User: The target is the DNA/RNA-binding protein Alba-like domain-containing protein from Blepharisma stoltei: MESEDNTIKVSAKSNPGSYIFEGKEKLKSKGSVAFHAIGGSIVNAVRASERLIDLGYATLTKFETSCIDEKDFNGQPRKVYKVVLQLARTPDFDSIYDEFEKKRATKN

The starting binder is a nanobody, numbered sequentially along its chain: QVKLEESGGGLVQAGGSLRLSCAASGSDIDDFIVGWFRQAPGKEREFVADIDLAKDFTYYADSVKGRFTIYRDNYKNTVYLQMNSLKPEDTAVYYCNAFDLDYLEDYWGQGTQVTVSS

Where do they meet?

Expert: The site is mostly helical and rich in charge. It includes the target's Lys13 to Glu25, running from a loop into a helix, a helical patch around Arg47, Arg51 and Asp54, and the stretch from Phe100 to Asn108. All structures and outcomes here are computed, with no experimental check. Each variant is compared with the incumbent, the best design so far.

User: Is tyrosine in place of the binder's Phe99 predicted to strengthen its hold?

Expert: No, predicted binding gets much weaker. Phe99, in CDR3, lies against the target's Gly17, and with tyrosine the model cannot place the binder reliably. A ring resting so near the helix backbone may have no room for a hydroxyl.

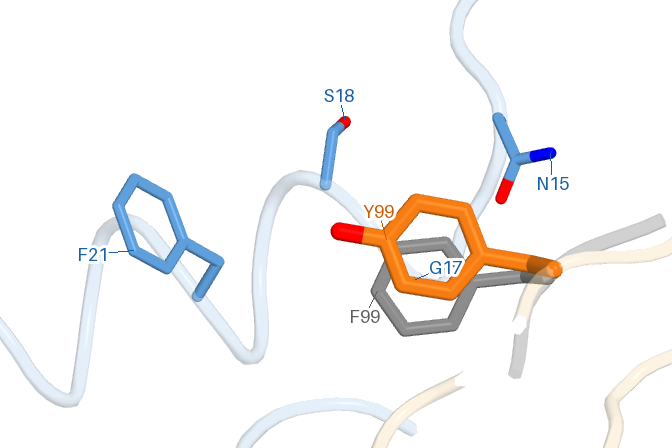
Tyrosine in place of Phe99 near the target's Asn15, Gly17, Ser18 and Phe21, with the old side chain gray, the new one orange and target residues blue. These views use one predicted model apiece and draw its polar contacts as dashes; the text goes by what most predictions agree on, which may be fewer bonds.

User: How does predicted affinity respond to arginine in place of Lys55 with threonine in place of Tyr103?

Expert: It falls. In CDR2, arginine keeps lysine's salt bridge to the target's Asp54 and adds one to Glu50. In CDR3, threonine gives up tyrosine's packing on the target's Lys103 and Lys107, and other binder links to Lys107 vanish. Those losses may outweigh the new bridge.

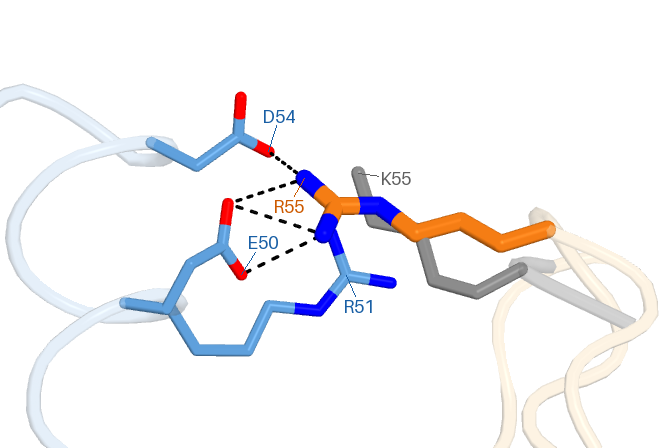
Arginine in place of Lys55, beside the target's Glu50, Arg51 and Asp54.

User: How do asparagine in place of Lys55 and isoleucine in place of Leu104 affect the computed favourability of binding?

Expert: It drops sharply, and no dependable pose emerges. Asparagine lacks the charge to pair with the target's Asp54, while isoleucine reshapes a CDR3 side chain that sits against the target's Ile20, Phe21, Lys24 and Phe100. Either could be responsible.

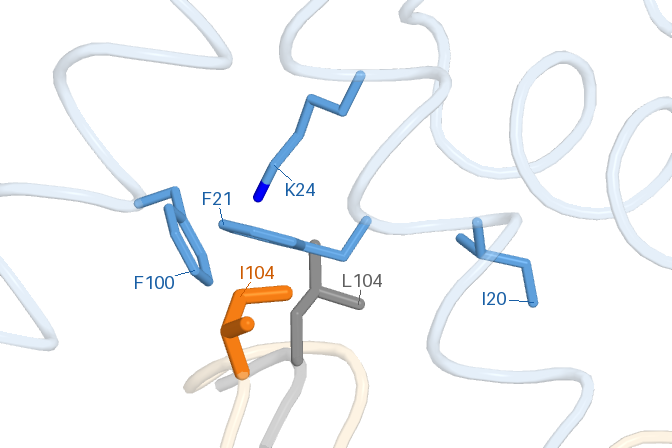
Isoleucine in place of Leu104, with the target's Ile20, Phe21, Lys24 and Phe100.

User: Say we put isoleucine in place of Asp50 and leucine in place of Asn97. Predicted gain, loss or no real change?

Expert: A large loss, with the binder's position left uncertain. Asp50 in CDR2 forms a salt bridge with the target's Arg47, and Asn97 in CDR3 hydrogen-bonds to its Asn15. Hydrocarbon side chains can do neither.

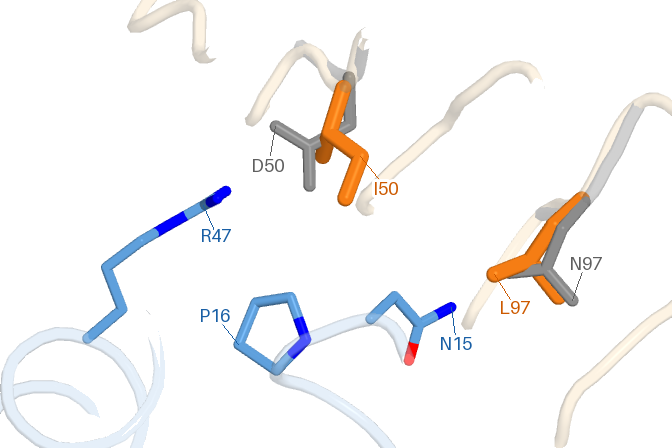
Isoleucine in place of Asp50 and leucine in place of Asn97, overlaid on the earlier pose near the target's Asn15, Pro16 and Arg47.

User: Imagine tyrosine in place of Phe57 and phenylalanine in place of Leu101. How would predicted affinity compare?

Expert: Far lower than the incumbent's. Phe57 in CDR2 rests on the target's Arg47, and Leu101 in CDR3 only grazes Ile20 and Arg51. Both replacements add bulk, but with no trustworthy pose, crowding is just a guess.

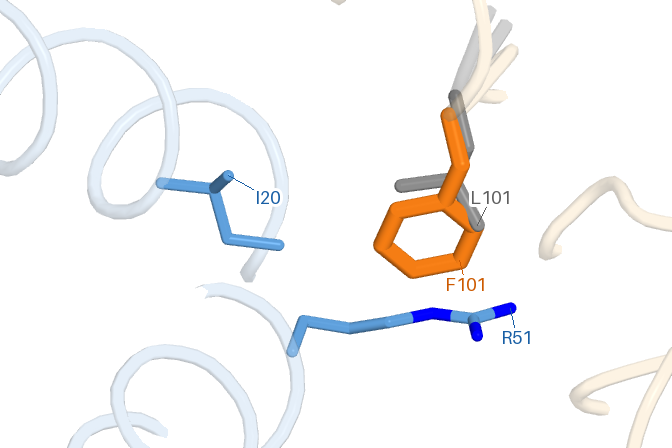
Phenylalanine in place of Leu101, near the target's Ile20 and Arg51.

User: Do tyrosine in place of Asp50 and glutamate in place of Tyr59 tighten modelled binding?

Expert: No, it weakens greatly, and the docking becomes unreliable. These CDR2 changes remove the charge that pairs with the target's Arg47 and the ring that touches its Val43. Their separate costs are unknown.

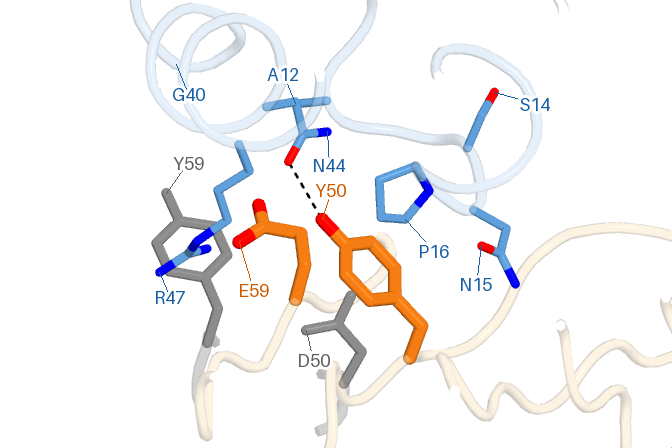
Tyrosine in place of Asp50 and glutamate in place of Tyr59, amid the target's Asn15, Pro16, Asn44 and Arg47.

User: Describe the effect on predicted affinity of isoleucine in place of Phe57.

Expert: It falls. The ring packs on the target's Arg47, whereas isoleucine finds no lasting contact, and the binder's Tyr59 meets Arg47 instead. A flat aromatic face probably suits arginine's flat, charged end better than a branched chain does.

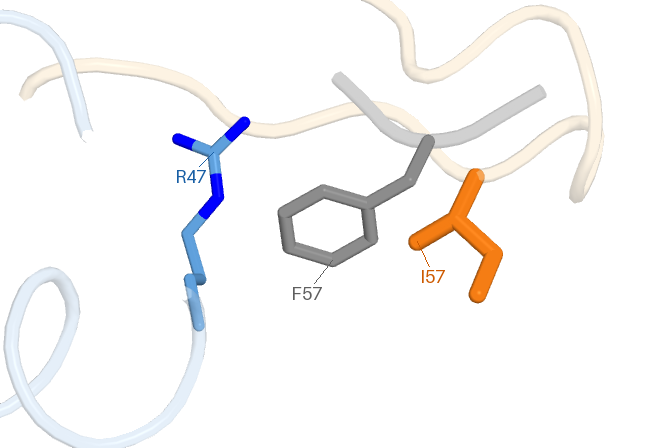
Isoleucine in place of Phe57, by the target's Arg47.

User: What does methionine in place of Phe99 do to the computed favourability of binding?

Expert: It goes down steeply, with no settled pose. Methionine is hydrophobic but flexible, so the surface at the target's Gly17 seems to need phenylalanine's particular shape.

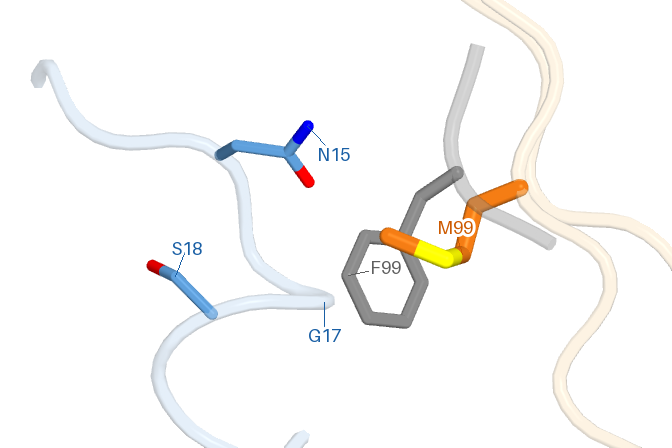
Methionine in place of Phe99, facing the target's Asn15, Gly17 and Ser18.

User: Suppose we combine arginine in place of Lys55 with glutamate in place of Leu104. Predicted gain or loss?

Expert: A large gain, and this variant becomes the incumbent. Arg55 again bridges the target's Glu50 and Asp54. Glu104 loses leucine's contact with Ile20 but still packs on Phe21 and Phe100, and forms salt bridges with the target's Lys24 and Arg104, despite Glu25 and Glu101 nearby. Its carbon stem and acidic tip plausibly suit an aromatic patch edged with positive charge. The binder's Ile33, in CDR1, also engages the target's Asn15 and Pro16. This comparison cannot divide the credit between the changes.

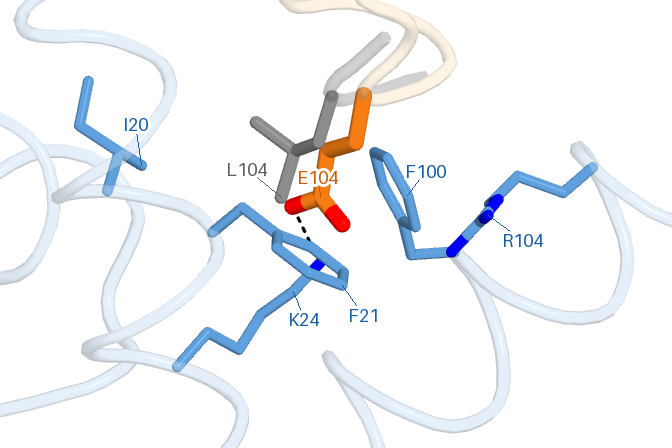
Glutamate in place of Leu104, among the target's Ile20, Phe21, Lys24, Phe100 and Arg104.

User: If the only difference is valine in place of Phe99, how does predicted affinity compare?

Expert: It is much lower. In the incumbent, Phe99 covers the target's Asn15, Gly17 and Ser18. Valine touches Asn15, Gly17 and Phe21 but misses Ser18, and the binder's Ile33 loses hold of Asn15. Like tyrosine and methionine, it apparently cannot reproduce phenylalanine's fit.

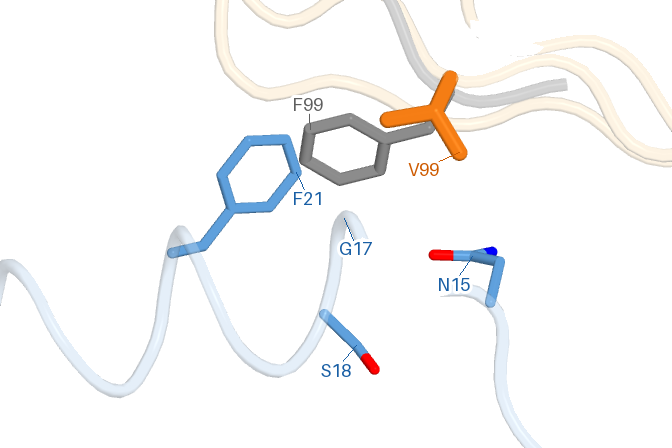
Valine in place of Phe99, against the target's Asn15, Gly17, Ser18 and Phe21.

User: Does threonine in place of Tyr103, by itself, strengthen predicted binding?

Expert: No, it weakens it greatly. Tyrosine lies along the target's Lys103, Arg104 and Lys107, while threonine keeps only the backbone hydrogen bond to Arg104. The binder's Ile33 also lets go of Asn15 and Pro16. Threonine is probably too small to cover those long side chains, which may explain the earlier variant containing it too.

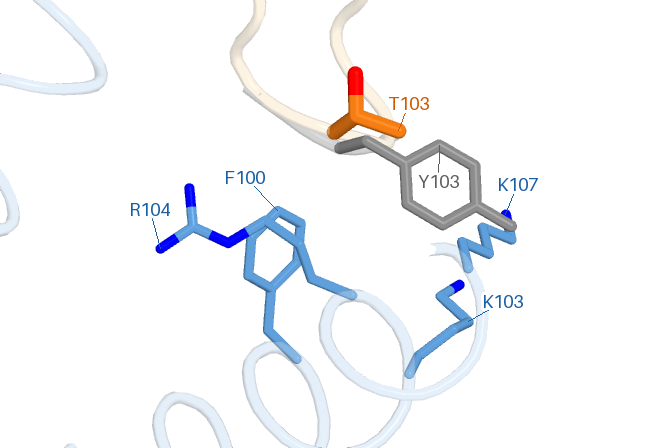
Threonine in place of Tyr103, near the target's Phe100, Lys103, Arg104 and Lys107.

User: What happens to predicted affinity with tyrosine in place of Arg55 and threonine in place of Tyr59?

Expert: It falls a long way, and the model cannot settle on an arrangement. Tyrosine cannot make arginine's salt bridges to the target's Glu50 and Asp54, and threonine removes the ring next to Val43. Both may matter.

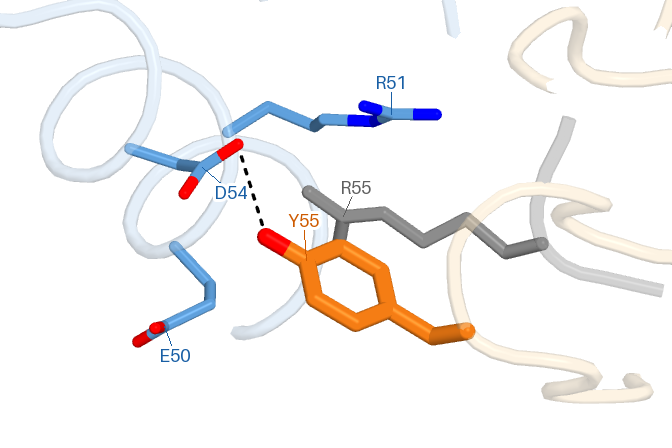
Tyrosine in place of Arg55, beside the target's Glu50, Arg51 and Asp54.

User: How is the computed favourability of binding affected by glutamate in place of Arg55 and asparagine in place of Asp100?

Expert: It goes far down, leaving no credible pose. Glutamate would face the target's acidic Glu50 and Asp54, while the binder's Asp100 in CDR3 only brushes Lys107. Repulsion is the likelier cause, though it is not tested alone.

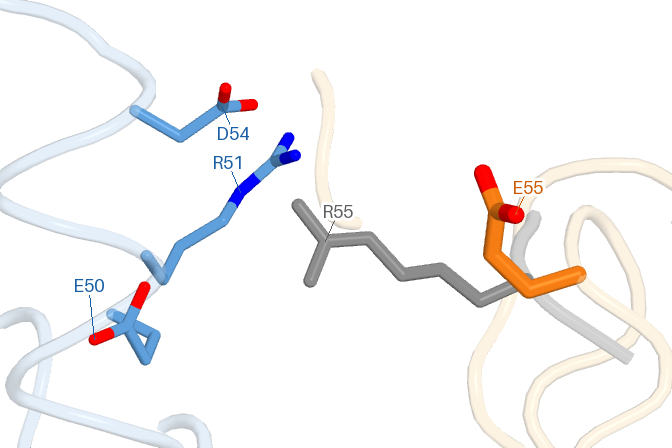
Glutamate in place of Arg55, with the target's Glu50, Arg51 and Asp54.

User: Say we use alanine in place of Asp52 and glycine in place of Asp102. Predicted gain or loss?

Expert: A heavy loss, with the binder's placement in doubt. Asp52 in CDR2 pairs with the target's Arg51, and Asp102 in CDR3 makes a salt bridge and a backbone hydrogen bond with its Lys103. Neither replacement carries a charge, and glycine may also loosen the loop.

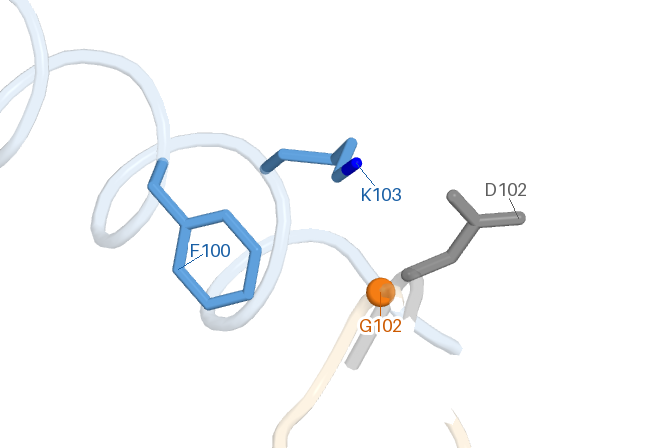
Glycine in place of Asp102, overlaid on the earlier pose by the target's Phe100 and Lys103.

User: Imagine just leucine in place of Asp102. How would predicted affinity compare?

Expert: Higher, so the change carries forward. Leucine trades the polar links to the target's Lys103 for packing on Phe100, Lys103, Arg104 and Lys107. Lysine and arginine have long carbon stems, and covering them along with Phe100 seems worth more than the salt bridge. The binder's Asp31 now pairs with Lys103, while its Tyr103 leaves both lysines but stays on Arg104.

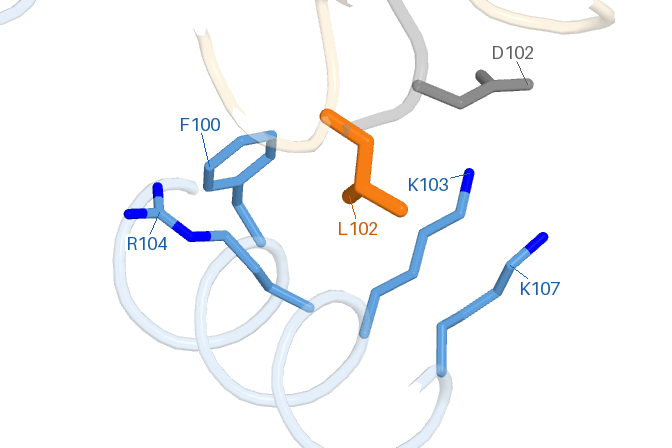
Leucine in place of Asp102, against the target's Phe100, Lys103, Arg104 and Lys107.

User: Does going back to lysine in place of Arg55 strengthen the modelled hold?

Expert: No, it gets weaker. Lysine retains the packing on the target's Arg51 and the bridge to Asp54, but loses Glu50. This isolates a benefit of arginine, probably because its broad tip spans both acids.

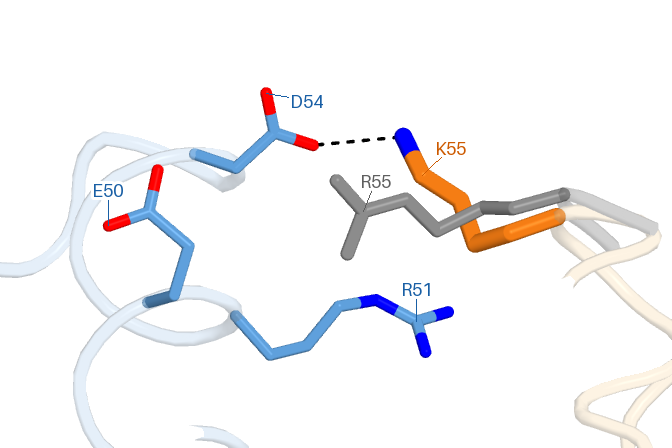
Lysine in place of Arg55, near the target's Glu50, Arg51 and Asp54.

User: Describe what proline in place of the binder's Ala54 does to predicted affinity.

Expert: It rises, making this the incumbent. Both residues only skim the target's Arg51, and the binder's Asp31 loses its bridge to Lys103, so contacts do not explain the gain. Proline might stiffen CDR2 in a useful shape.

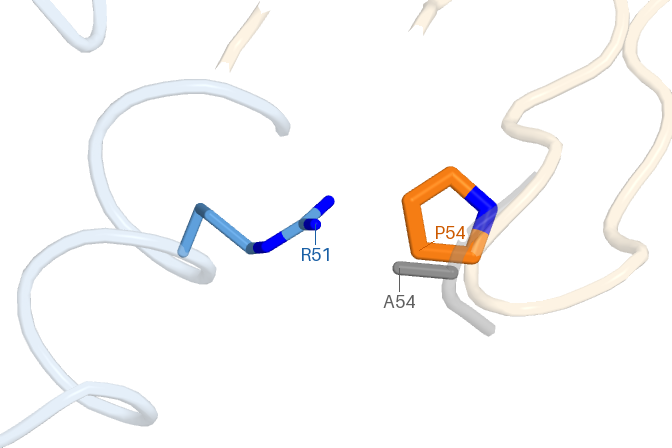
Proline in place of Ala54, by the target's Arg51.

User: How do aspartate in place of Ile33 and glutamate in place of Tyr59 affect the computed favourability of binding?

Expert: It drops greatly, and no reliable complex appears. Ile33 packs on the target's Asn15 and Pro16, with a backbone hydrogen bond to Asn15, and Tyr59 now rests on Arg47. Swapping these packing side chains for acids may bury charge unfavourably at either position.

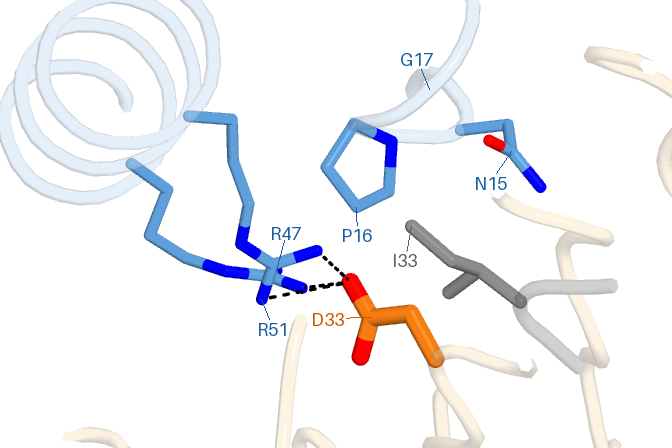
Aspartate in place of Ile33, near the target's Asn15, Pro16, Gly17, Arg47 and Arg51.

User: Which design is best overall?

Expert: The one carrying Pro54, Arg55, Leu102 and Glu104, which is predicted to bind far better than the start, with a confidently modelled interface: QVKLEESGGGLVQAGGSLRLSCAASGSDIDDFIVGWFRQAPGKEREFVADIDLPRDFTYYADSVKGRFTIYRDNYKNTVYLQMNSLKPEDTAVYYCNAFDLLYEEDYWGQGTQVTVSS

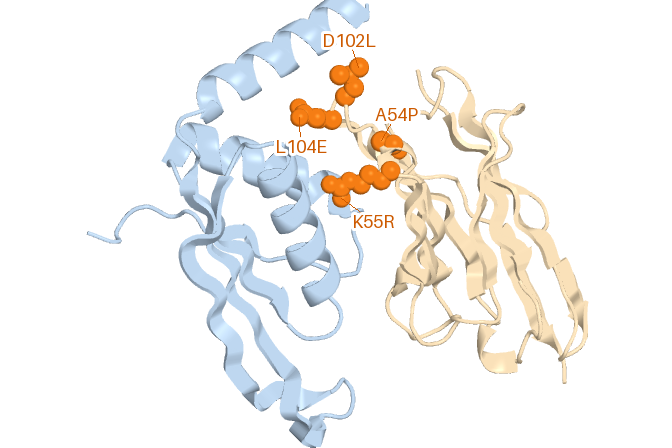
The final complex, with the target pale blue, the binder pale orange and side chains that differ from the start as orange spheres.

User: What does this target want from a binder?

Expert: The predictions favor phenylalanine at binder position 99, over the target's Asn15, Gly17, Ser18 and Phe21. Around it, the binder's Ile33 and Asn97 hold Asn15, and framework residues Phe37, Glu44 and Arg45 meet Lys13.

In CDR2, they favor arginine at 55 for the target's Glu50 and Asp54, with proline at 54 and phenylalanine over isoleucine at 57. The best design keeps aspartates at 50 and 52 for the target's Arg47 and Arg51, and Tyr59 against Arg47, though these three are changed only in pairs of changes.

In CDR3, they favor leucine at 102 and tyrosine at 103 against the target's helix from Phe100 to Lys107. Glutamate at 104 reaches the target's Lys24 and Arg104, though its gain comes alongside Arg55.

The predictions argue against replacing Phe99, shrinking Tyr103, giving up the positive charge at 55, or assuming that a basic patch always needs an acid when a hydrophobic side chain can pack along it.